The starting design was an 89-residue helical minibinder aimed at an LppP/LprE family lipoprotein from Nocardia (the sequence shown may be a single domain of it). All structures and binding effects described here were predicted by computation, and none was measured in a laboratory.

Target: MTSSPTDGLPATAGNGLCLDPGSDVVSGAITSLGPSVGGDPYRIDSATDAPVGSCPELLWVLATTPGGTASSPYHVLFFNHDGYLGTATSKATSYTSVVGSSDRAAQVRYRWLTGDDANCCPSGGPVVITYTLGSDGRTVTPNPSIPDEVANPDAPR

Starting binder: MRRRIRRLRRIIYRILRIFKRLAKRLSPEERKKFDDEMRKFEKWLKKALGKAAASGDDEETKEMLQEIKIRFEDFLKILYLNFLRKLFQ

Co-folded model of the target and the binder:
């Protein structure tokens, strides 16, 4: 077997991008989330936008529901060059955005409702959690630890 | 800048009155939930407009008014999706 000229490209790659939203790997990962609590499917809100030749080792997708607002459910999905690694949190979160990323890390900002907040207008947080891909190329570790308000958004407080 | 704050406040409350009128068509249980969300937003709005009025910096005031507009638009979408959409089906 001869080496392919595409050797070293991430499994997510396509159309000149390190992460192609239409790739089987990305589409499969989003489908694996199943429907949101409200029954709507997830779709891509934003993602790693690096061109081939500049592919980070950690790639990400921020997914939410169609027609959503800041209060809608979000998931952050991570990938390495071999494929899908899982989500940043086991449960969907609201008020979630990716605010930065680098070769092996992504920064996710969270806010949450506290007290008598209107749904538009969370006063909890913000907290920025850096998710870092470990030297094994597979383990994604949050720092700081994920606050309970983020991990369990429906818990009584 | 005070004139812009007053104009935005007037527009927001006019639209809120329209939504409150539509909410009269909700069941009593749904109406209670709607009213509670409305109360929370109006409390937030009063505080946000007060901060904008107290600002002495025109650029800071513009940023505050833009944030109020963004939060207001999110609030209306939430009210529609959670309560009012079914009135039009």
């Amino acid at each position: 077997m001869t080496s392919s000229p595409t050797d070293g490209l991430p499994a997510t790659a396509g159309n000149g991008l390190c992460l192609d939203p239409g790739s089987d790997v990305v589409s499969g990962a989003i489908t694996s989330l199943g429907p949101s609590v409200g029954g709507d499917p997830y779709r891509i809100d934003s993602a790693t936008d690096a061109p081939v030749g500049s592919c980070p080792e950690l790639l990400w997708v921020l997914a939410t529901t169609p027609g959503g607002t800041a209060s809608s459910p979000y998931h952050v999905l991570f990938f390495n060059h071999d494929g899908y690694l899982g989500t940043a949190t086991s449960k969907a979160t609201s008020y979630t955005s990716v605010v930065g990323s680098s070769d092996r890390a992504a920064q996710v900002r969270y806010r949450w409702l506290t007290g008598d907040d209107a749904n538009c207008c969370p006063s909890g947080g913000p907290v920025v959690i850096t998710y870092t891909l470990g030297s094994d190329g597979r383990t994604v570790t949050p720092n700081p630890s994920i606050p309970d308000e983020v991990a369990n958004p429906d818990a009584p407080r | 800048m005070r004139r812009r704050i007053r104009r935005l406040r007037r527009i927001i409350y006019r639209i809120l009155r329209i939504f409150k009128r539509l909410a009269k068509r909700l069941s009593p249980e749904e109406r209670k939930k709607f009213d509670d969300e409305m109360r929370k937003f109006e409390k937030w709005l009063k505080k946000a407009l007060g901060k904008a009025a107290a600002s002495g910096d025109d650029e800071e005031t513009k940023e505050m008014l833009q944030e109020i507009k963004i939060r207001f638009e999110d609030f209306l979408k939430i009210l529609y999706l959670n309560f009012l959409r079914k009135l039009f089906q």

The binder sat with its second and third helices against the target's loops. Helix 2 ran along the target's D116 to C121 stretch, using E37, R39, K40, F41 and W44. From helix 3, R71, F75 and I78 gathered around the target's C120, while K77 reached its T69 on a separate loop.

## Trial 1: R71G

The binder's R71, on helix 3, hydrogen-bonded to the backbone of the target's C120 and lay against C121. With glycine there, predicted binding was weaker. G71 only grazed the two cysteines. Losing the long side chain probably cost both a polar anchor and surface coverage, and glycine also tends to destabilize helices.

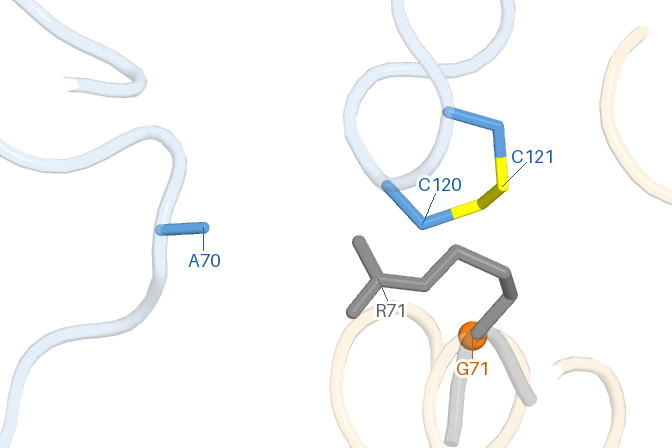
R71G near target residues A70, C120 and C121, with the old side chain in gray, the new one in orange and the target's residues in blue. Here and below, any dashes link polar atoms that lie close in one sampled model; a bond that most other predictions lack is treated as absent in the text.

## Trial 2: W44Y

On helix 2, W44 rested against the target's C121. Changing it to tyrosine strengthened the modelled interaction, and the replacement joined the parent sequence. Y44 kept the C121 contact, while the binder's R71 moved its backbone hydrogen bond from the target's C120 to P122. The smaller ring may have let the helices settle more comfortably around this loop.

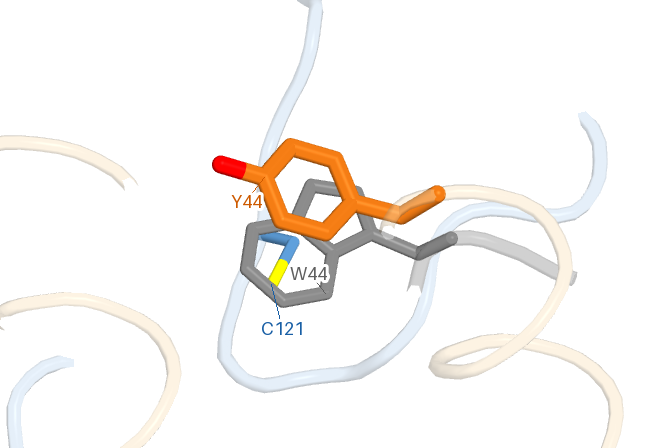
W44Y beside the target's C121.

## Trial 3: F41W

The binder's F41, also on helix 2, covered the target's C120 and C121. Predicted affinity fell sharply with tryptophan. W41 still touched both cysteines, but the binder's D74 lost contact with C120. The larger ring plausibly crowded a spot shared by the two helices.

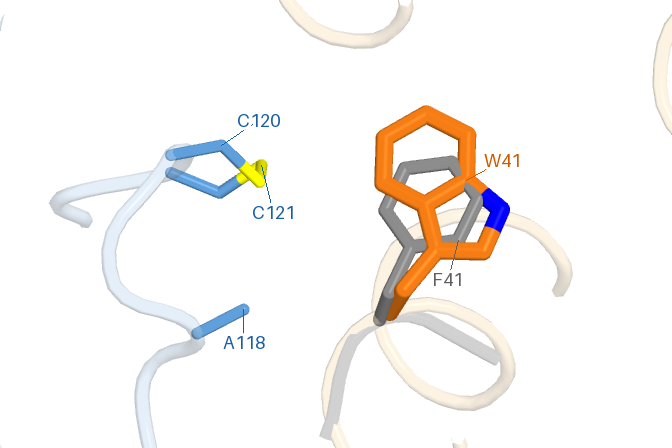
F41W with target residues A118, C120 and C121.

## Trial 4: I78F

I78, on helix 3, touched the target's T69, N119 and C120. The phenylalanine variant was expected to be a stronger binder and was carried forward. F78 leaned on N119 alone, and the binder's R71 gained contact with C120. Meanwhile, E37 and R71 lost their hydrogen bonds to the target backbone, and F41 lost C121. A flat ring may suit the N119 amide, but the contacts do not readily explain the gain.

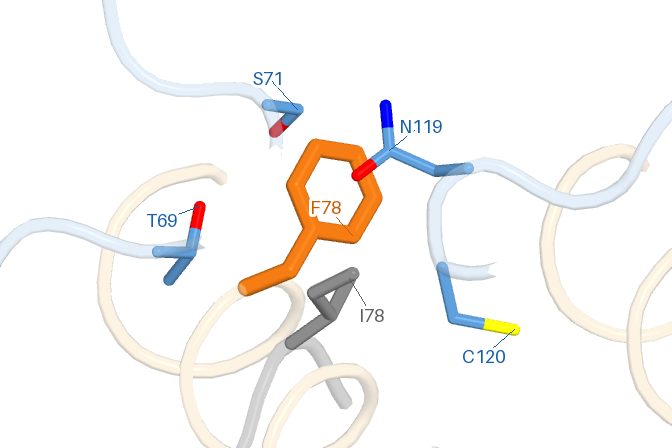
I78F among target residues T69, S71, N119 and C120.

## Trial 5: K40A

K40 stretched from helix 2 along the target's D116, D117 and A118. Trimming it to alanine made predicted binding much weaker. A40 reached only A118, and the neighboring R39 lost its salt bridge to D116. Lysine probably suited this acidic stretch because it combines a long aliphatic stem with a positive tip.

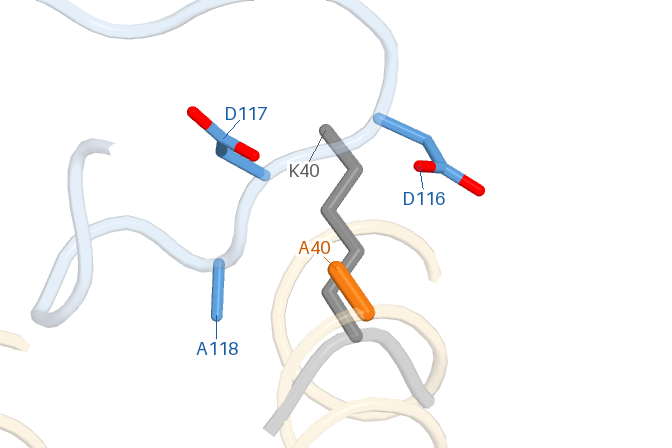
K40A alongside the target's D116, D117 and A118.

## Trial 6: F75H

In the parent sequence, F75 on helix 3 only brushed the target's C120. Predicted affinity rose with histidine, so this replacement was kept. H75 sat properly against C120. Elsewhere in the binder, E37 recovered its hydrogen bond to the N119 backbone, F41 regained C121, and D74 picked up the target's A70. A smaller, more polar ring seemed to allow a closer fit of both helices.

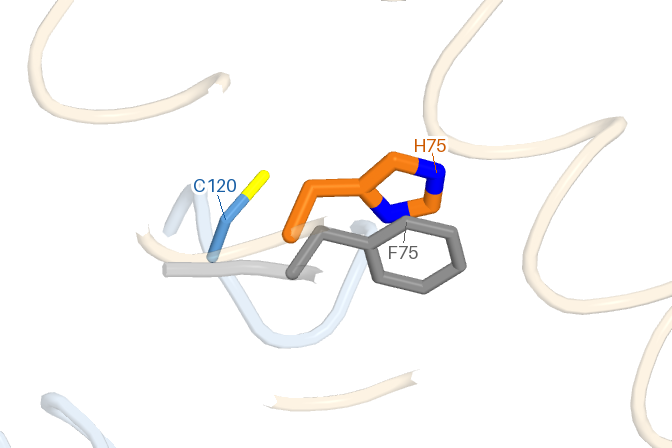
F75H next to the target's C120.

## Trial 7: E37L

The binder's E37, on helix 2, accepted a hydrogen bond from the backbone of the target's N119. Leucine was expected to reduce affinity substantially. L37 hardly reached N119, and the F41 contact with C121 and the D74 contact with A70 disappeared. The binder's R71 also moved away from the target's like-charged R111, but any relief was evidently too small. Leucine cannot satisfy a backbone NH, which may have loosened the surrounding fit.

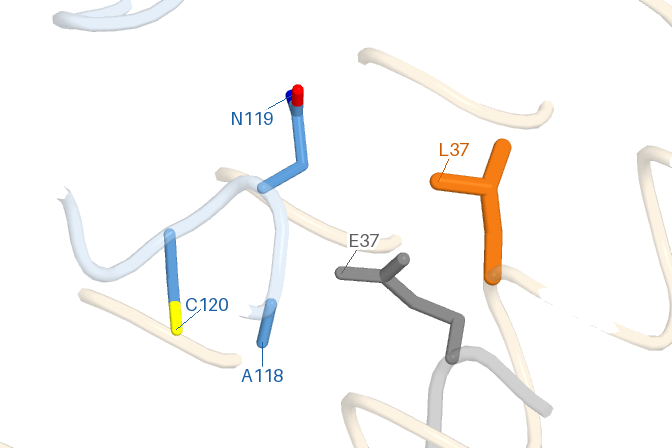
E37L near target residues A118, N119 and C120.

## Trial 8: K43L

K43, on helix 2, formed a salt bridge with the target's D116. With leucine, predicted binding stayed about the same, and the parent sequence was retained. L43 made only a glancing contact with D116. The bridge apparently contributed little, as is common for ion pairs that compete with water.

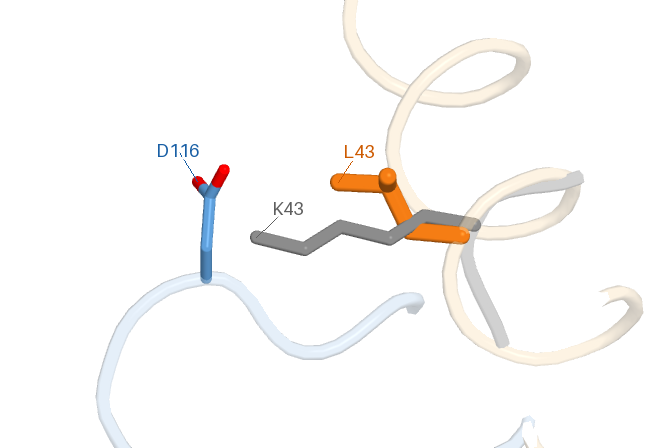
K43L beside the target's D116.

## Trial 9: F41L

This trial replaced F41, which lay over the target's C120 and C121, with leucine. The modelled interaction was essentially unchanged, so phenylalanine stayed. L41 just skimmed A118 and C120. The binder's H75 gained contact with N119, while E37 lost its backbone hydrogen bond and D74 lost C120. The position seemed to tolerate a smaller side chain far better than a larger one.

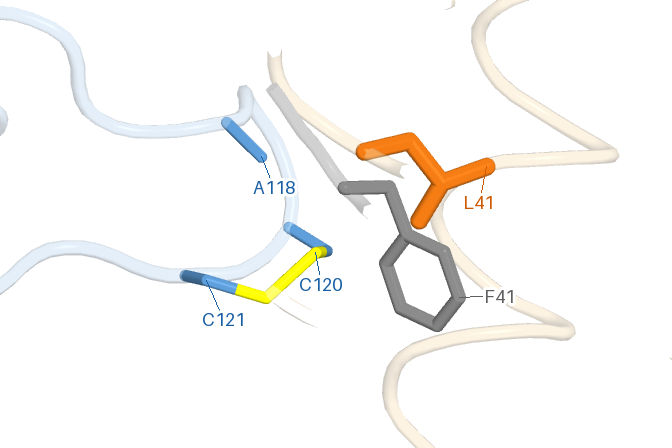
F41L with target residues A118, C120 and C121.

## Trial 10: D57N

D57 sat in a binder loop and had no persistent contact with the target. Asparagine left predicted affinity about level and was not adopted. N57 likewise stayed clear of the target, so removing this charge presumably had little bearing on the interface.

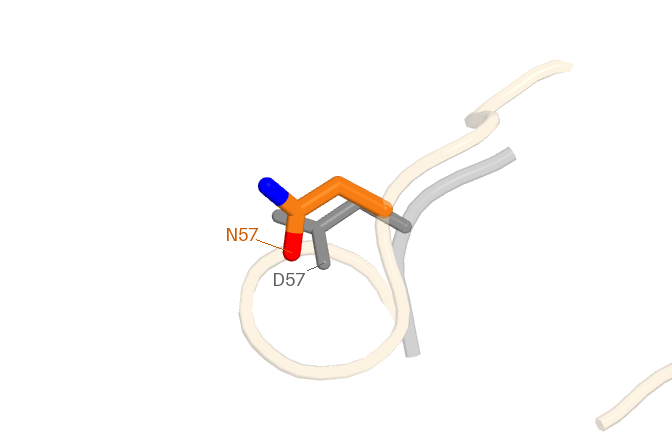
D57N, with no target residue close enough to be drawn.

## Trial 11: F41V

Here the F41 ring on the target's cysteines gave way to valine. Predicted binding was again similar, and the parent sequence stood. V41 touched A118 instead, and as with leucine, the E37 hydrogen bond and the D74 contact with C120 were lost. The ring therefore looked dispensable. So did that hydrogen bond in this setting, suggesting that the E37L penalty involved more than the bond alone.

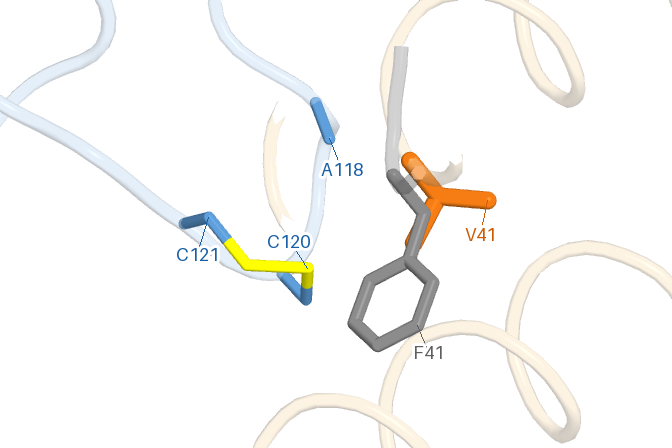
F41V near the target's A118, C120 and C121.

## Trial 12: D74N

D74, on helix 3, spanned both target loops, touching T69, A70 and C120 and hydrogen-bonding to the A70 backbone. The asparagine variant was expected to be a weaker binder. N74 kept only C120, and the binder's R71 lost its own contact with that cysteine. The two are similar in size, so the likely difference was that a carboxylate accepts a backbone hydrogen bond better than an amide does.

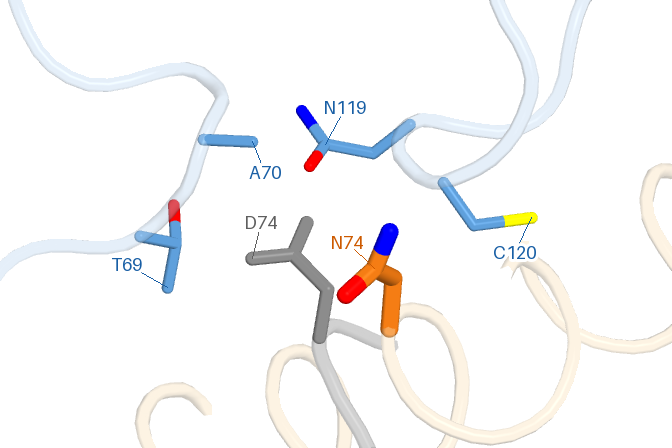
D74N among target residues T69, A70, N119 and C120.

## Trial 13: L81H

Further along helix 3, L81 lightly touched the target's G67 and T69. Predicted affinity fell with histidine. H81 made no lasting target contact, and the binder's K77 lost both its hydrogen bond to the G68 backbone and its contact with T69. Leucine may have mattered mainly by supporting K77, one helical turn away.

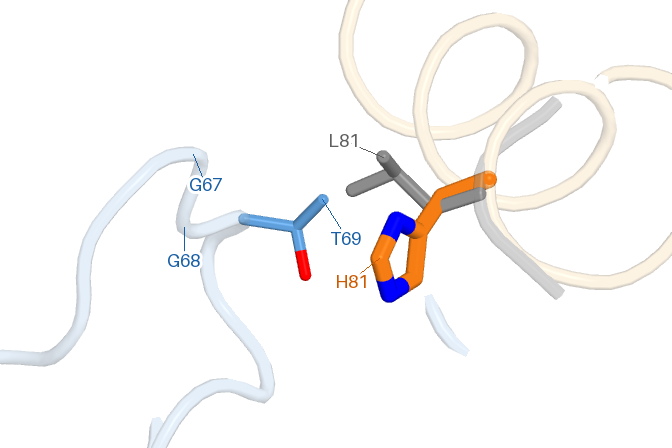
L81H near the target's G67, G68 and T69.

## Trial 14: F78N

The binder's F78, which rested on the target's N119, was changed to asparagine. The modelled interaction held roughly steady, and F78 was retained. N78 turned to T69, touching it and forming a hydrogen bond, while R71 lost C120 and D74 lost T69. The new polar contact may have offset those losses, so an aromatic ring was not the only workable option.

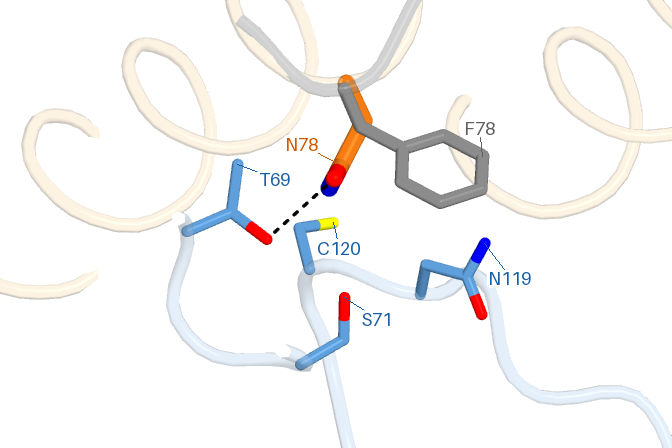
F78N with target residues T69, S71, N119 and C120.

## Trial 15: F78I

This replacement swapped the F78 ring on the target's N119 for the original isoleucine, now with H75 present. Predicted binding got weaker, in agreement with trial 4. I78 again touched T69, N119 and C120, and E37 gained a hydrogen bond to N119. However, R71 lost C120, and D74 lost T69 and its bond to the A70 backbone. Asparagine had not cost that last bond, so branched isoleucine may have interfered more with the seating of helix 3.

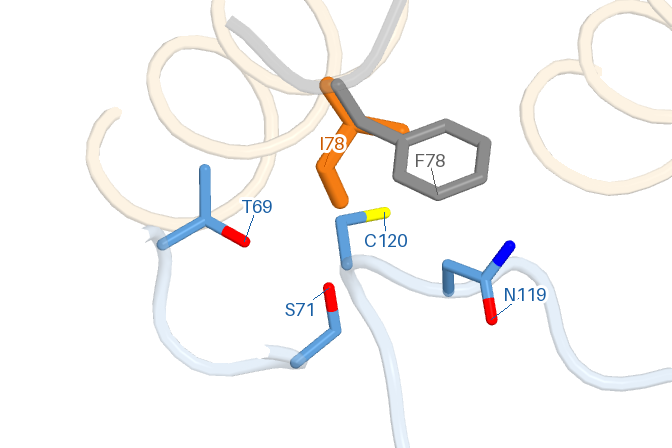
F78I among the target's T69, S71, N119 and C120.

## The resulting design and what the target wants

The best design carried W44Y/F75H/I78F. Its predicted binding was much stronger than that of the starting design, and its interface was modelled with confidence.

Final binder: MRRRIRRLRRIIYRILRIFKRLAKRLSPEERKKFDDEMRKFEKYLKKALGKAAASGDDEETKEMLQEIKIRFEDHLKFLYLNFLRKLFQ

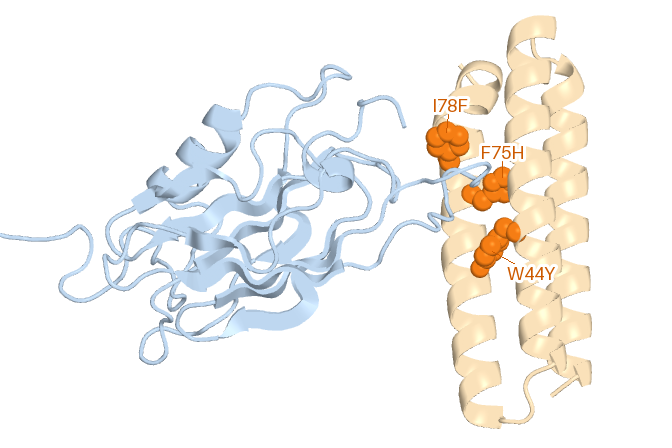
The whole final complex, with the target in pale blue, the binder in pale orange and the side chains that differ from the start as orange spheres.

The predictions favored a binder that gripped two target loops, G67 to A70 and D116 to P122. On helix 2, they favored a long, positive K40 along the acidic stretch and a carboxylate at position 37 facing N119. On helix 3, they favored the long, hydrogen-bonding R71 over glycine despite the target's nearby R111, a carboxylate at 74 for the A70 backbone, and leucine at 81 beside K77.

Around the target's cysteines, modest rings were predicted to beat larger ones, with tyrosine preferred at binder position 44 and histidine at 75. Position 41 accepted phenylalanine, leucine or valine, and position 78 accepted phenylalanine or asparagine. The charges at 43 and 57 appeared optional. The predictions argued most strongly against tryptophan at 41, alanine at 40 and leucine at 37, and also against glycine at 71, asparagine at 74, isoleucine at 78 and histidine at 81.